The starting design is a nanobody set against acylphosphatase, with its CDR2 loop resting on a helix of the target and its CDR3 loop running along a neighbouring strand.

Target sequence: MAQKTIRAVVSGRVQGVCFRAYTREAALRYGVKGWVRNLPDGSVEALVSGDADRVERMIAWLHQGPPSSRVSRVTLEEIEPPDEQFTAFEIRYW

Starting design: AVQLQASGGGFVQPGGSLRLSCAASGFTFSKYIMGWFRQAPGKEREFVSAIFWRGGNTFYADSVKGRFTISRDNSKNTVYLQMNSLRAEDTATYYCARRNRRSTGSLDSESTLDVWGQGTQVTVSS

Predicted complex (target, then binder):
Amino acid sequence: MAQKTIRAVVSGRVQGVCFRAYTREAALRYGVKGWVRNLPDGSVEALVSGDADRVERMIAWLHQGPPSSRVSRVTLEEIEPPDEQFTAFEIRYW
Amino acid sequence: AVQLQASGGGFVQPGGSLRLSCAASGFTFSKYIMGWFRQAPGKEREFVSAIFWRGGNTFYADSVKGRFTISRDNSKNTVYLQMNSLRAEDTATYYCARRNRRSTGSLDSESTLDVWGQGTQVTVSS
Repeated sequence: MAQKTIRAVVSGRVQGVCFRAYTREAALRYGVKGWVRNLPDGSVEALVSGDADRVERMIAWLHQGPPSSRVSRVTLEEIEPPDEQFTAFEIRYW
Repeated sequence: AVQLQASGGGFVQPGGSLRLSCAASGFTFSKYIMGWFRQAPGKEREFVSAIFWRGGNTFYADSVKGRFTISRDNSKNTVYLQMNSLRAEDTATYYCARRNRRSTGSLDSESTLDVWGQGTQVTVSS
């Protein structure tokens, strides 16, 4: 399976709605690694890494978001995976 | 040379169906997100649909949801657009395009596309 690493930025009413916690839960369910964090502009940034099939499902989930959110835009950028592999999916505060 | 060749357009009555094909050559097709855009005379080009690498994740403009279906066959290097329940407002030149892997943007942004096909005309008229 081809590996994919995607940086996604999710805009809309996406902070203060447990978006990061739901994203981590979704990442565990779909079997992808990486991280999620809030950005100062009110958006949520996620880096999602894994098999292409699993990353596709995770990206579809990010367009939907948790029940209390309203996702208005998802921007995507495919990036080179870092040399160091992710071992989990984490919430980052930095 | 990287090329995309769209075909399958034509004249059809309202309520009819057409299937567009877009054959790709000169690049590793399965690595790219692919899309369909369209342009009616006097209007800006607009997003129609996009499809991820394995075809398991698809996106549609609101105006075509439920009527159009994008698909791909990576063994044939081809992306398809099945258009059902066609309306006069679907009249346009339809373009397939390849998303630049390194660009940043949403799936409906044409600025993220780096290769365009020549287009195929779809005309819906009674």

Residues are numbered sequentially along each chain, without an antibody numbering scheme. All structures and changes in binding described here are computed predictions, and none has been measured.

On the helix, the target's Glu56 is surrounded by the binder's Phe52, Trp53, Arg54, Gly56 and Asn57, while the binder's Phe59 leans on the target's His63. Along the strand, CDR3 makes backbone-to-backbone hydrogen bonds with the target's Leu76 and Glu78. From CDR1, the backbone of Lys31 bonds to the target's Lys4. Each round makes one substitution in the running best, initially this design, and is judged against it.

## Round 1: T104Y

We begin in CDR3, where Thr104 touches and hydrogen-bonds to the target's Glu77. T104Y is predicted to weaken binding greatly, and threonine stays. The variant cannot be placed reliably on the target, so we have no new contacts to explain the result.

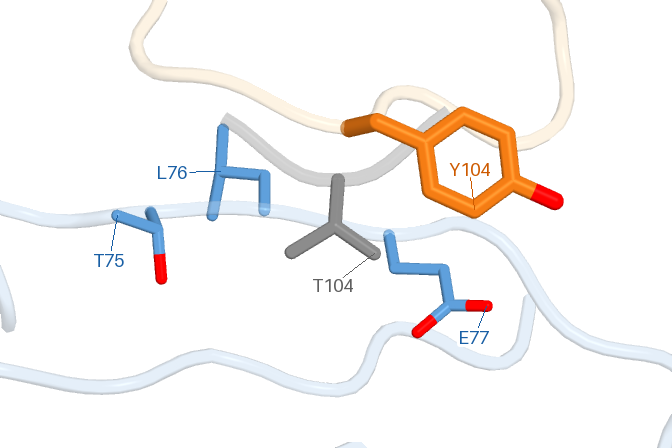
T104Y, laid onto the earlier design's pose, with the old side chain gray, the new one orange and the target's Thr75, Leu76 and Glu77 blue. Each close-up shows one of several predicted models, with close polar atoms joined by dashes; only those that persist from model to model count as bonds in the text.

## Round 2: R54S

R54S shortens a CDR2 residue that lies against the target's Glu56 and bonds to it through the backbone. The modelled interface improves, making this the running best. Serine keeps the backbone bond and adds one from its hydroxyl to the same glutamate. A small hydrogen-bond donor seems to suit this spot, even though the binder's Arg102 loses its salt bridge and packing with the target's Glu80.

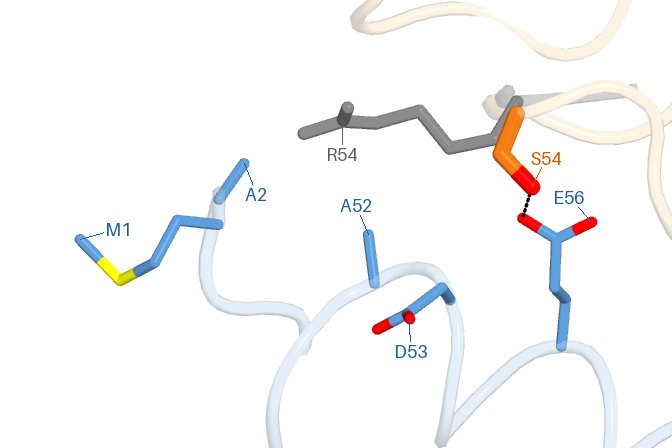
R54S beside the target's Ala52, Asp53 and Glu56.

## Round 3: R101P

The binder's Arg101 forms a salt bridge and a backbone bond with the target's Glu78, but also sits near the target's positive Lys4. R101P is predicted to boost binding and is carried forward. Proline gives up the salt bridge while preserving the backbone bond and the packing against Glu78. Relief of charge repulsion probably helps, and the ring may also steady the loop.

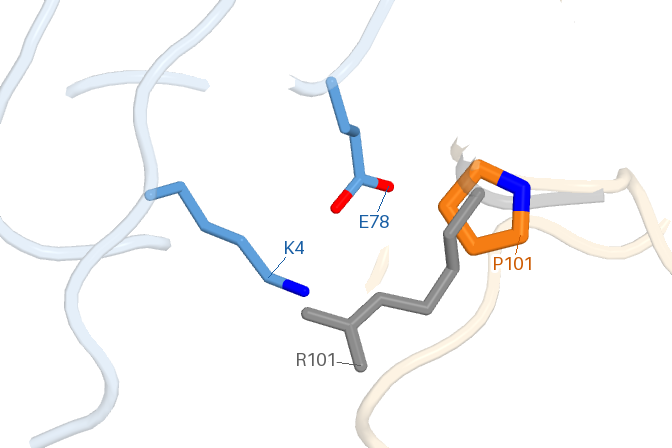
R101P with the target's Lys4 and Glu78.

## Round 4: N57V

N57V replaces an asparagine that hydrogen-bonds to the target's Glu56 and rests against both it and Ala60. The substitution is predicted to strengthen binding greatly, and it joins the running best. Valine makes neither of the old hydrogen bonds, but lies across the target's Glu56, Arg57 and Ala60. This patch of helix apparently prefers a compact nonpolar partner: even charged residues offer hydrocarbon stems to pack against.

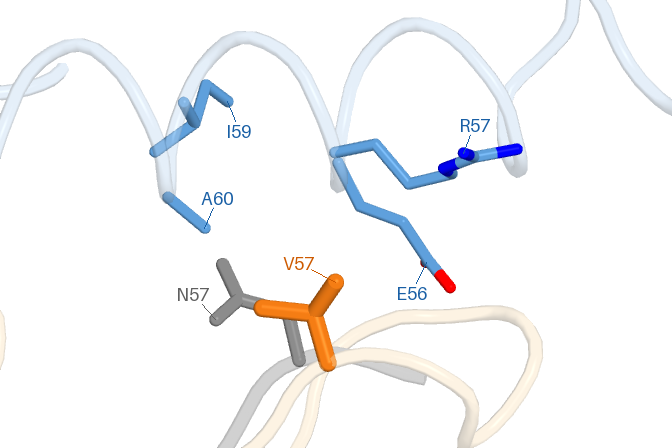
N57V against the target's Glu56, Arg57, Ile59 and Ala60.

## Round 5: S106T

In the running best, Ser106 only grazes the target's Arg73, Val74 and Thr75. S106T adds a methyl group and leaves predicted binding about the same, so serine stays. Threonine does settle against Arg73 and Thr75, but the binder's Trp53 loses contact with the target's Glu78, and the two effects may cancel.

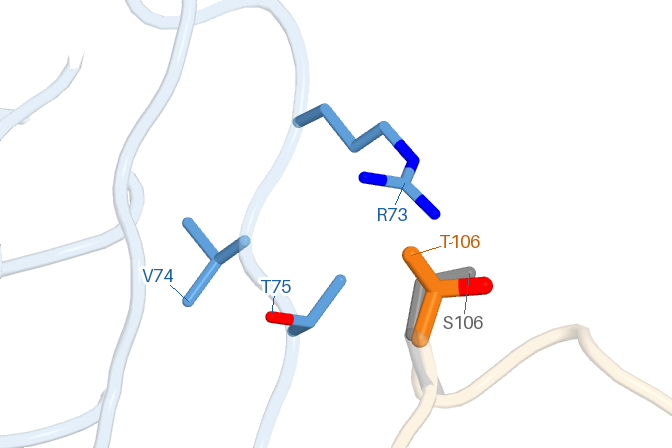
S106T alongside the target's Arg73, Val74 and Thr75.

## Round 6: L107I

L107I moves the branch point of a side chain that rests on the target's Leu76. The two designs are comparable by the score, and we keep leucine. Isoleucine merely brushes the target's His63 and Val74. Meanwhile the binder's Trp53 trades the target's Glu78 for Ile59, and the binder's Phe59 leaves the target's Ala60. Packing seems to be redistributed without net benefit.

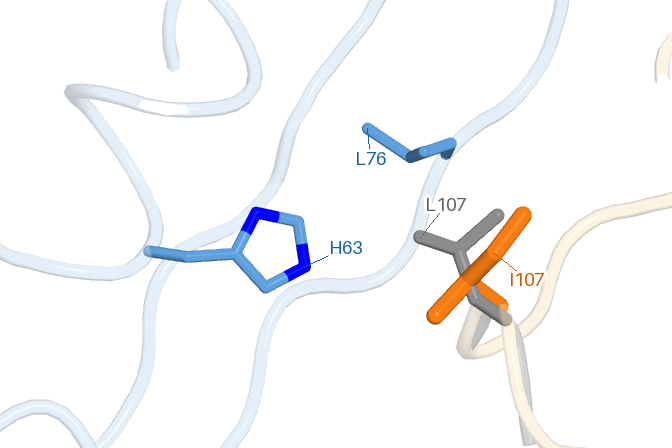
L107I near the target's His63 and Leu76.

## Round 7: G55Y

The binder's Gly55 has only a glancing contact with the target's Glu56, and G55Y gives it a large ring. The modelled interface deteriorates sharply, so glycine remains. Tyrosine bonds to the target's Glu56 and Arg57, and the binder's Asp108 gains a salt bridge to the target's Arg73. However, the binder's Trp53 loses its backbone bond to Glu56 and its packing with the target's Ala52 and Glu78. The new contacts probably cannot repay the disturbance to CDR2.

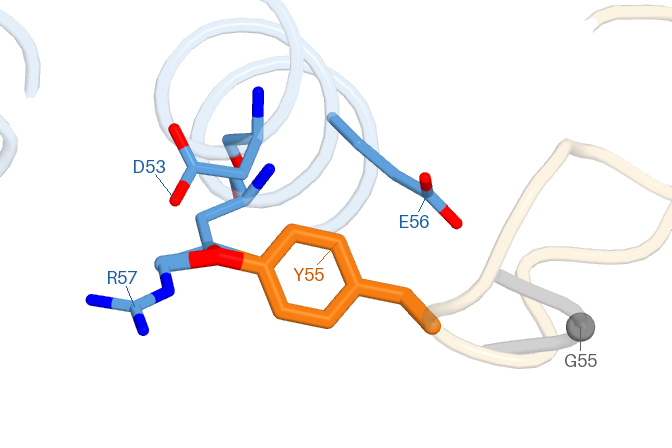
G55Y with the target's Asp53, Glu56 and Arg57, the old binder laid onto the new pose.

## Round 8: W53R

The binder's Trp53 touches the target's Lys4, Ile6, Ala52, Val55, Glu56 and Glu78, and hydrogen-bonds to both glutamates. W53R is far inferior by the score and is set aside. No dependable pose emerges. A plausible reading is that a flexible, charged chain cannot replace a broad ring on this partly hydrophobic surface, despite the acidic residues nearby.

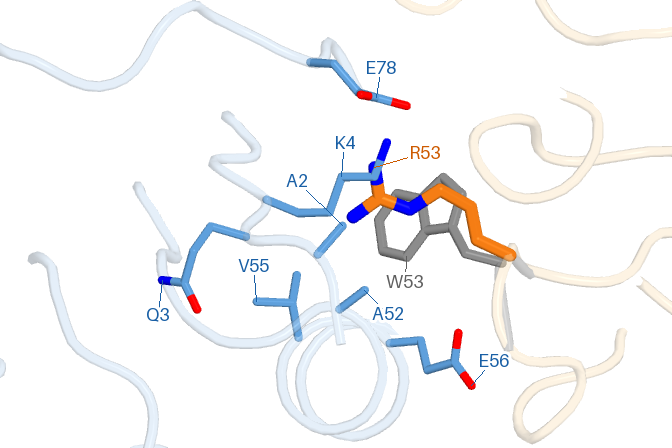
W53R, laid onto the earlier design's pose, among the target's Lys4, Ala52, Val55, Glu56 and Glu78.

## Round 9: F59Y

F59Y adds a hydroxyl to the ring that lies against the target's Ala60 and His63. This is predicted to impair binding, and phenylalanine stays. Tyrosine hydrogen-bonds to His63 and to the backbone of Ala60, but packs only against the histidine. Polar groups must shed water to bond at an interface, and here the new bonds may not cover that cost and the lost packing.

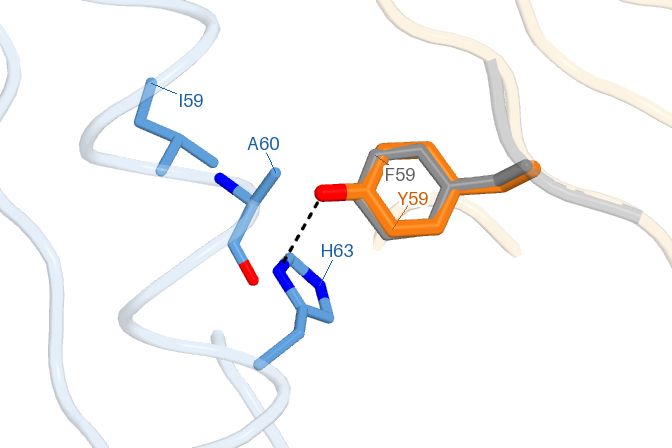
F59Y beside the target's Ile59, Ala60 and His63.

## Round 10: S54H

The binder's Ser54 holds the target's Glu56 through both backbone and hydroxyl. S54H is predicted to diminish binding severely and is dropped. Histidine retains the backbone bond and reaches the target's Ala52, but the side-chain bond is gone, and the binder's Arg99 stops packing against the target's Leu76. The ring is probably too large to take over serine's role.

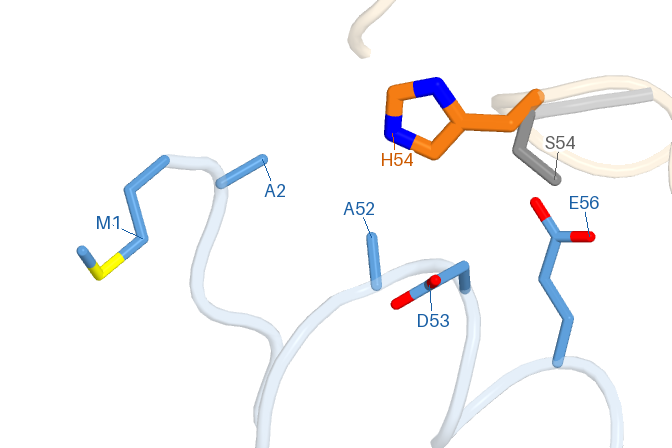
S54H near the target's Ala52, Asp53 and Glu56.

## Round 11: G105S

In CDR3, Gly105 pairs its backbone with that of the target's Leu76. With G105S the modelled interface deteriorates, and we retain glycine. The backbone bond survives, but the neighbouring Thr104 loses its hydrogen bond to the target's Glu77. Even a small side chain may change how the loop lies along the strand.

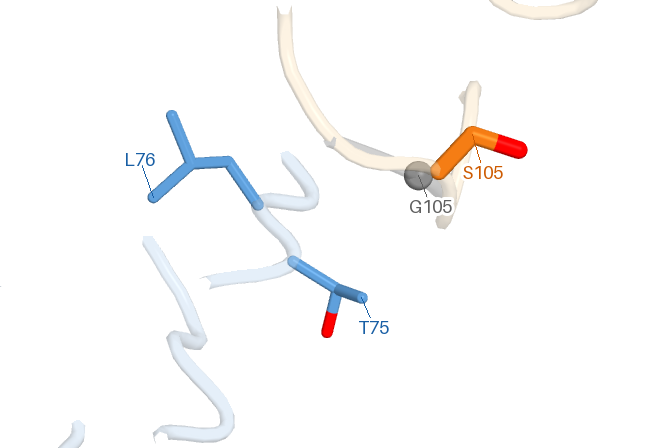
G105S next to the target's Thr75 and Leu76.

## Round 12: G105H

G105H puts a ring on that same backbone partner of the target's Leu76. The variant is inferior by the score and is not kept. Histidine scarcely reaches the target's Thr75 and Leu76, and the backbone bond disappears. The binder's Thr104 again loses its bond to the target's Glu77, which suggests a similar distortion of the loop.

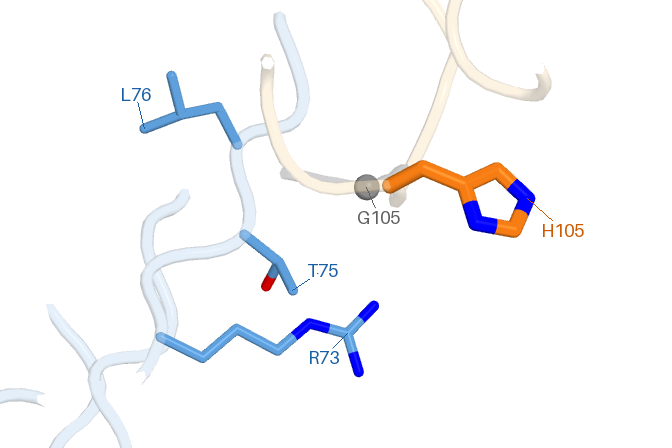
G105H with the target's Arg73, Thr75 and Leu76.

## Round 13: S54Y

S54Y exchanges the small hydroxyl side chain bonded to the target's Glu56 for an aromatic one. It is predicted to weaken binding greatly, so serine remains. Tyrosine finds no stable contact, and the binder shifts on the target, with its Trp53, Arg99 and Thr104 each losing some packing. As with histidine, a rigid ring appears to fit poorly here.

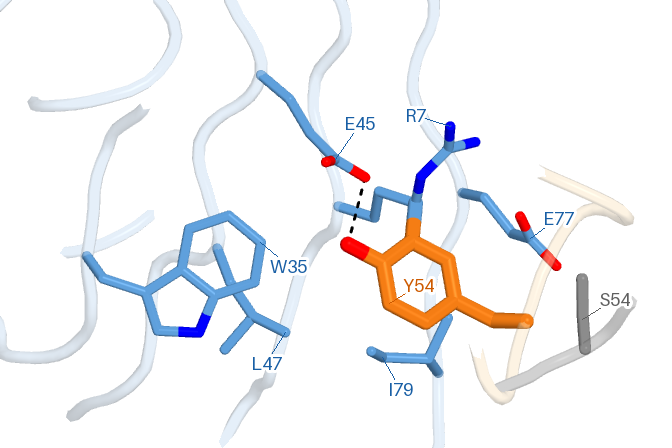
S54Y with the target's Arg7, Trp35, Glu45, Leu47, Glu77 and Ile79, the old binder laid onto the new pose.

## Round 14: G105M

G105M places a long, flexible side chain where glycine bonds to the backbone of the target's Leu76. It is predicted to diminish binding, and the running best stands. Methionine preserves that bond, yet the link from the binder's Thr104 to the target's Glu77 breaks once more. Serine, histidine and methionine share this loss, so the loop probably relies on a shape that glycine adopts most easily.

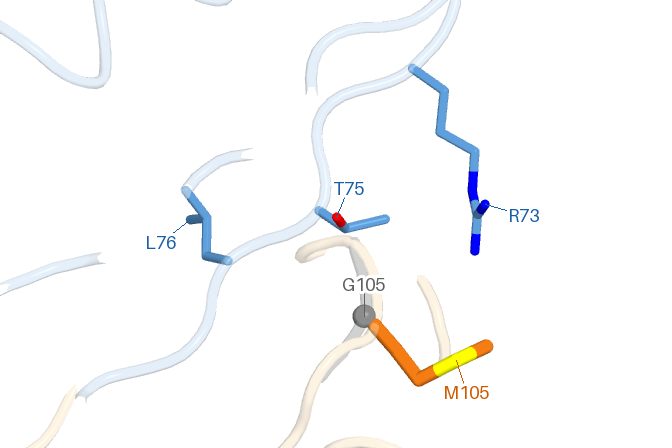
G105M beside the target's Arg73, Thr75 and Leu76.

## Round 15: G56K

The binder's Gly56 makes a backbone hydrogen bond to the target's Glu56. G56K has no appreciable effect on predicted binding and is not adopted. The bond is lost, and lysine ends up near the target's positive Arg57. These contacts look unfavourable and do not explain the neutral outcome.

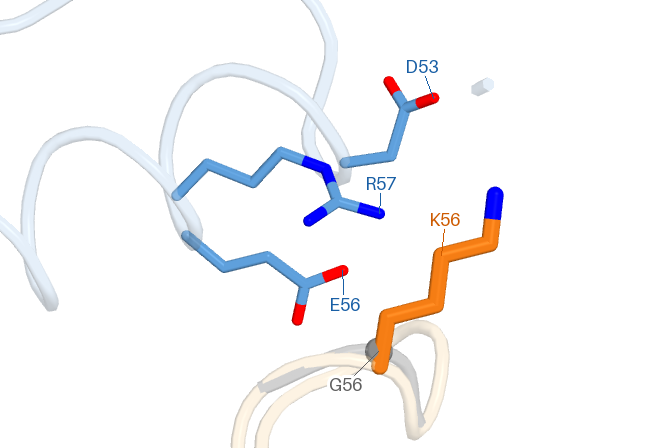
G56K near the target's Asp53, Glu56 and Arg57.

## Round 16: W53Y

W53Y puts a smaller aromatic in place of the tryptophan that spans the target's helix and strands. It is predicted to impair binding severely, and tryptophan stays. Tyrosine still touches the target's Lys4, Ile6 and Ala52 and keeps the backbone bond to Glu56. It loses packing with the target's Val55, Glu56 and Glu78, along with the hydrogen bond to Glu78. Taken with the arginine result, this suggests that the site needs the size and shape of the indole.

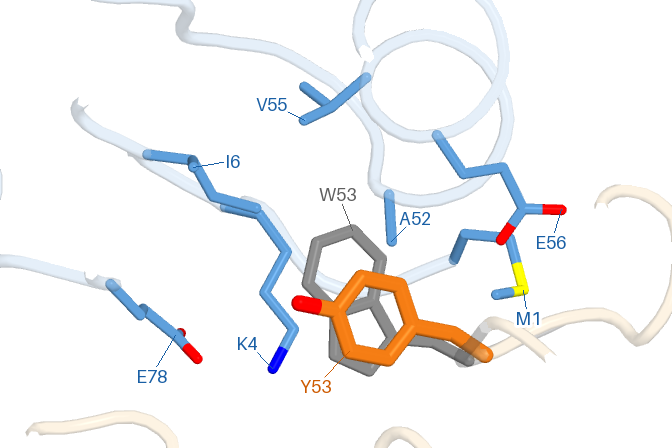
W53Y among the target's Lys4, Ile6, Ala52, Val55, Glu56 and Glu78.

## Round 17: T104W

T104W replaces the threonine that touches and bonds to the target's Glu77. The variant is about level by the score, so we keep threonine. Tryptophan loses the hydrogen bond but spreads over the target's Arg7, Val9, Thr75, Leu76 and Glu77, which may compensate. Bulk alone therefore cannot account for the tyrosine result at this position, which remains unexplained.

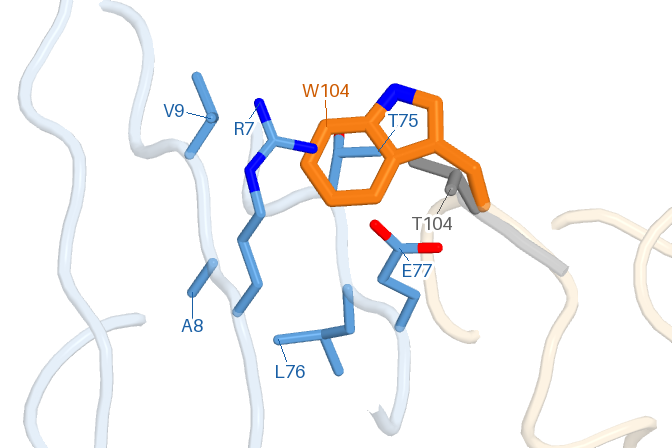
T104W with the target's Arg7, Val9, Thr75, Leu76 and Glu77.

## Round 18: S103Y

The binder's Ser103 only skims the target's Leu76 and Glu77. S103Y is predicted to weaken binding and is left behind. Tyrosine engages those residues no more closely, and the binder's Trp53 loses packing with the target's Glu78. Neutral variants lose that contact too, so the cause is unclear.

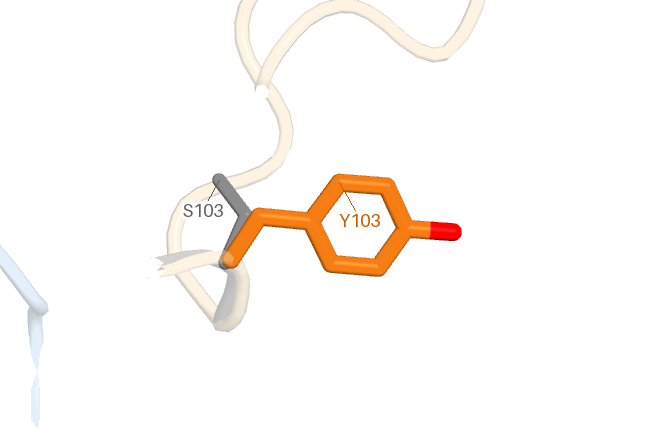
S103Y, with no target residue close enough to be drawn.

## Round 19: F59W

F59W enlarges the ring resting on the target's Ala60 and His63. The modelled interface deteriorates, and phenylalanine is retained. Tryptophan touches His63 alone, and the binder's Arg99 loses packing with the target's Leu76. Both replacements at this position give up the packing against Ala60, suggesting that phenylalanine fits the helix most closely.

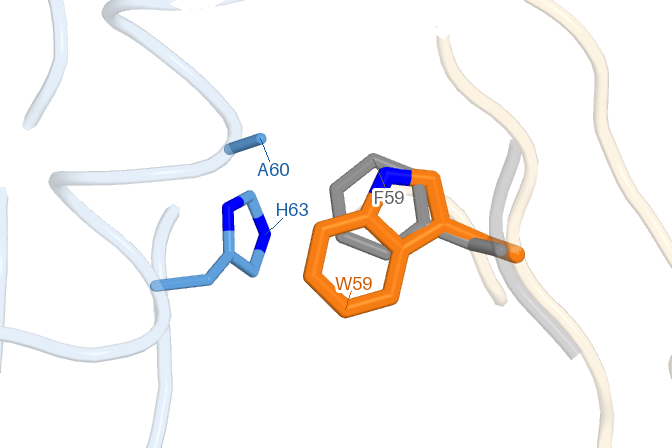
F59W against the target's Ala60 and His63.

## The overall picture

The best design is R54S/N57V/R101P, the running best since round 4. It is far superior to the start by the score, and its interface is predicted with confidence.

Final design: AVQLQASGGGFVQPGGSLRLSCAASGFTFSKYIMGWFRQAPGKEREFVSAIFWSGGVTFYADSVKGRFTISRDNSKNTVYLQMNSLRAEDTATYYCARRNPRSTGSLDSESTLDVWGQGTQVTVSS

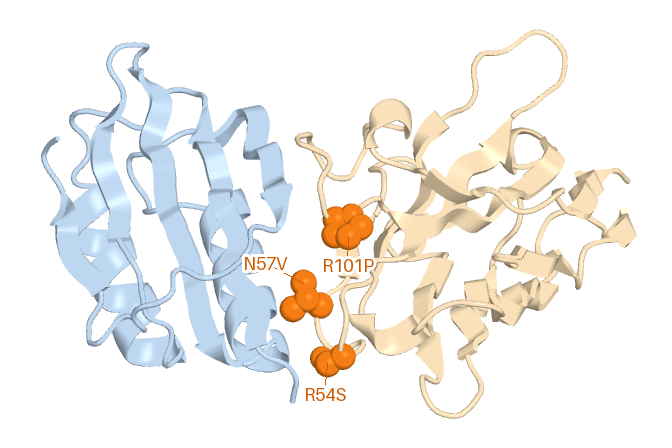
The whole final complex, with the target pale blue, the binder pale orange and the side chains of R54S/N57V/R101P as orange spheres.

So what does this target want from a binder? In CDR2, the predictions favor a close fit around the target's Glu56, supported by the binder's Phe52. They call for tryptophan at position 53 to span helix and strands, a small hydrogen-bond donor at 54, a compact hydrophobic side chain at 57 and phenylalanine at 59, with glycine retained at 55.

In CDR3, they favor backbone pairing with the target's Leu76 and Glu78. Proline at binder position 101 allows this without putting a positive charge beside the target's Lys4, and glycine at 105 preserves the bond from the binder's Thr104 to the target's Glu77. Binder positions 56, 106 and 107 each tolerate the one alternative tried, while 104 accepts tryptophan but not tyrosine.

The predictions argue against rings at binder positions 54, 55 and 103, against side chains at 105, and against replacing Trp53 or enlarging Phe59. On this surface, an extra hydrogen bond or salt bridge is not expected to help if it costs the packing already in place.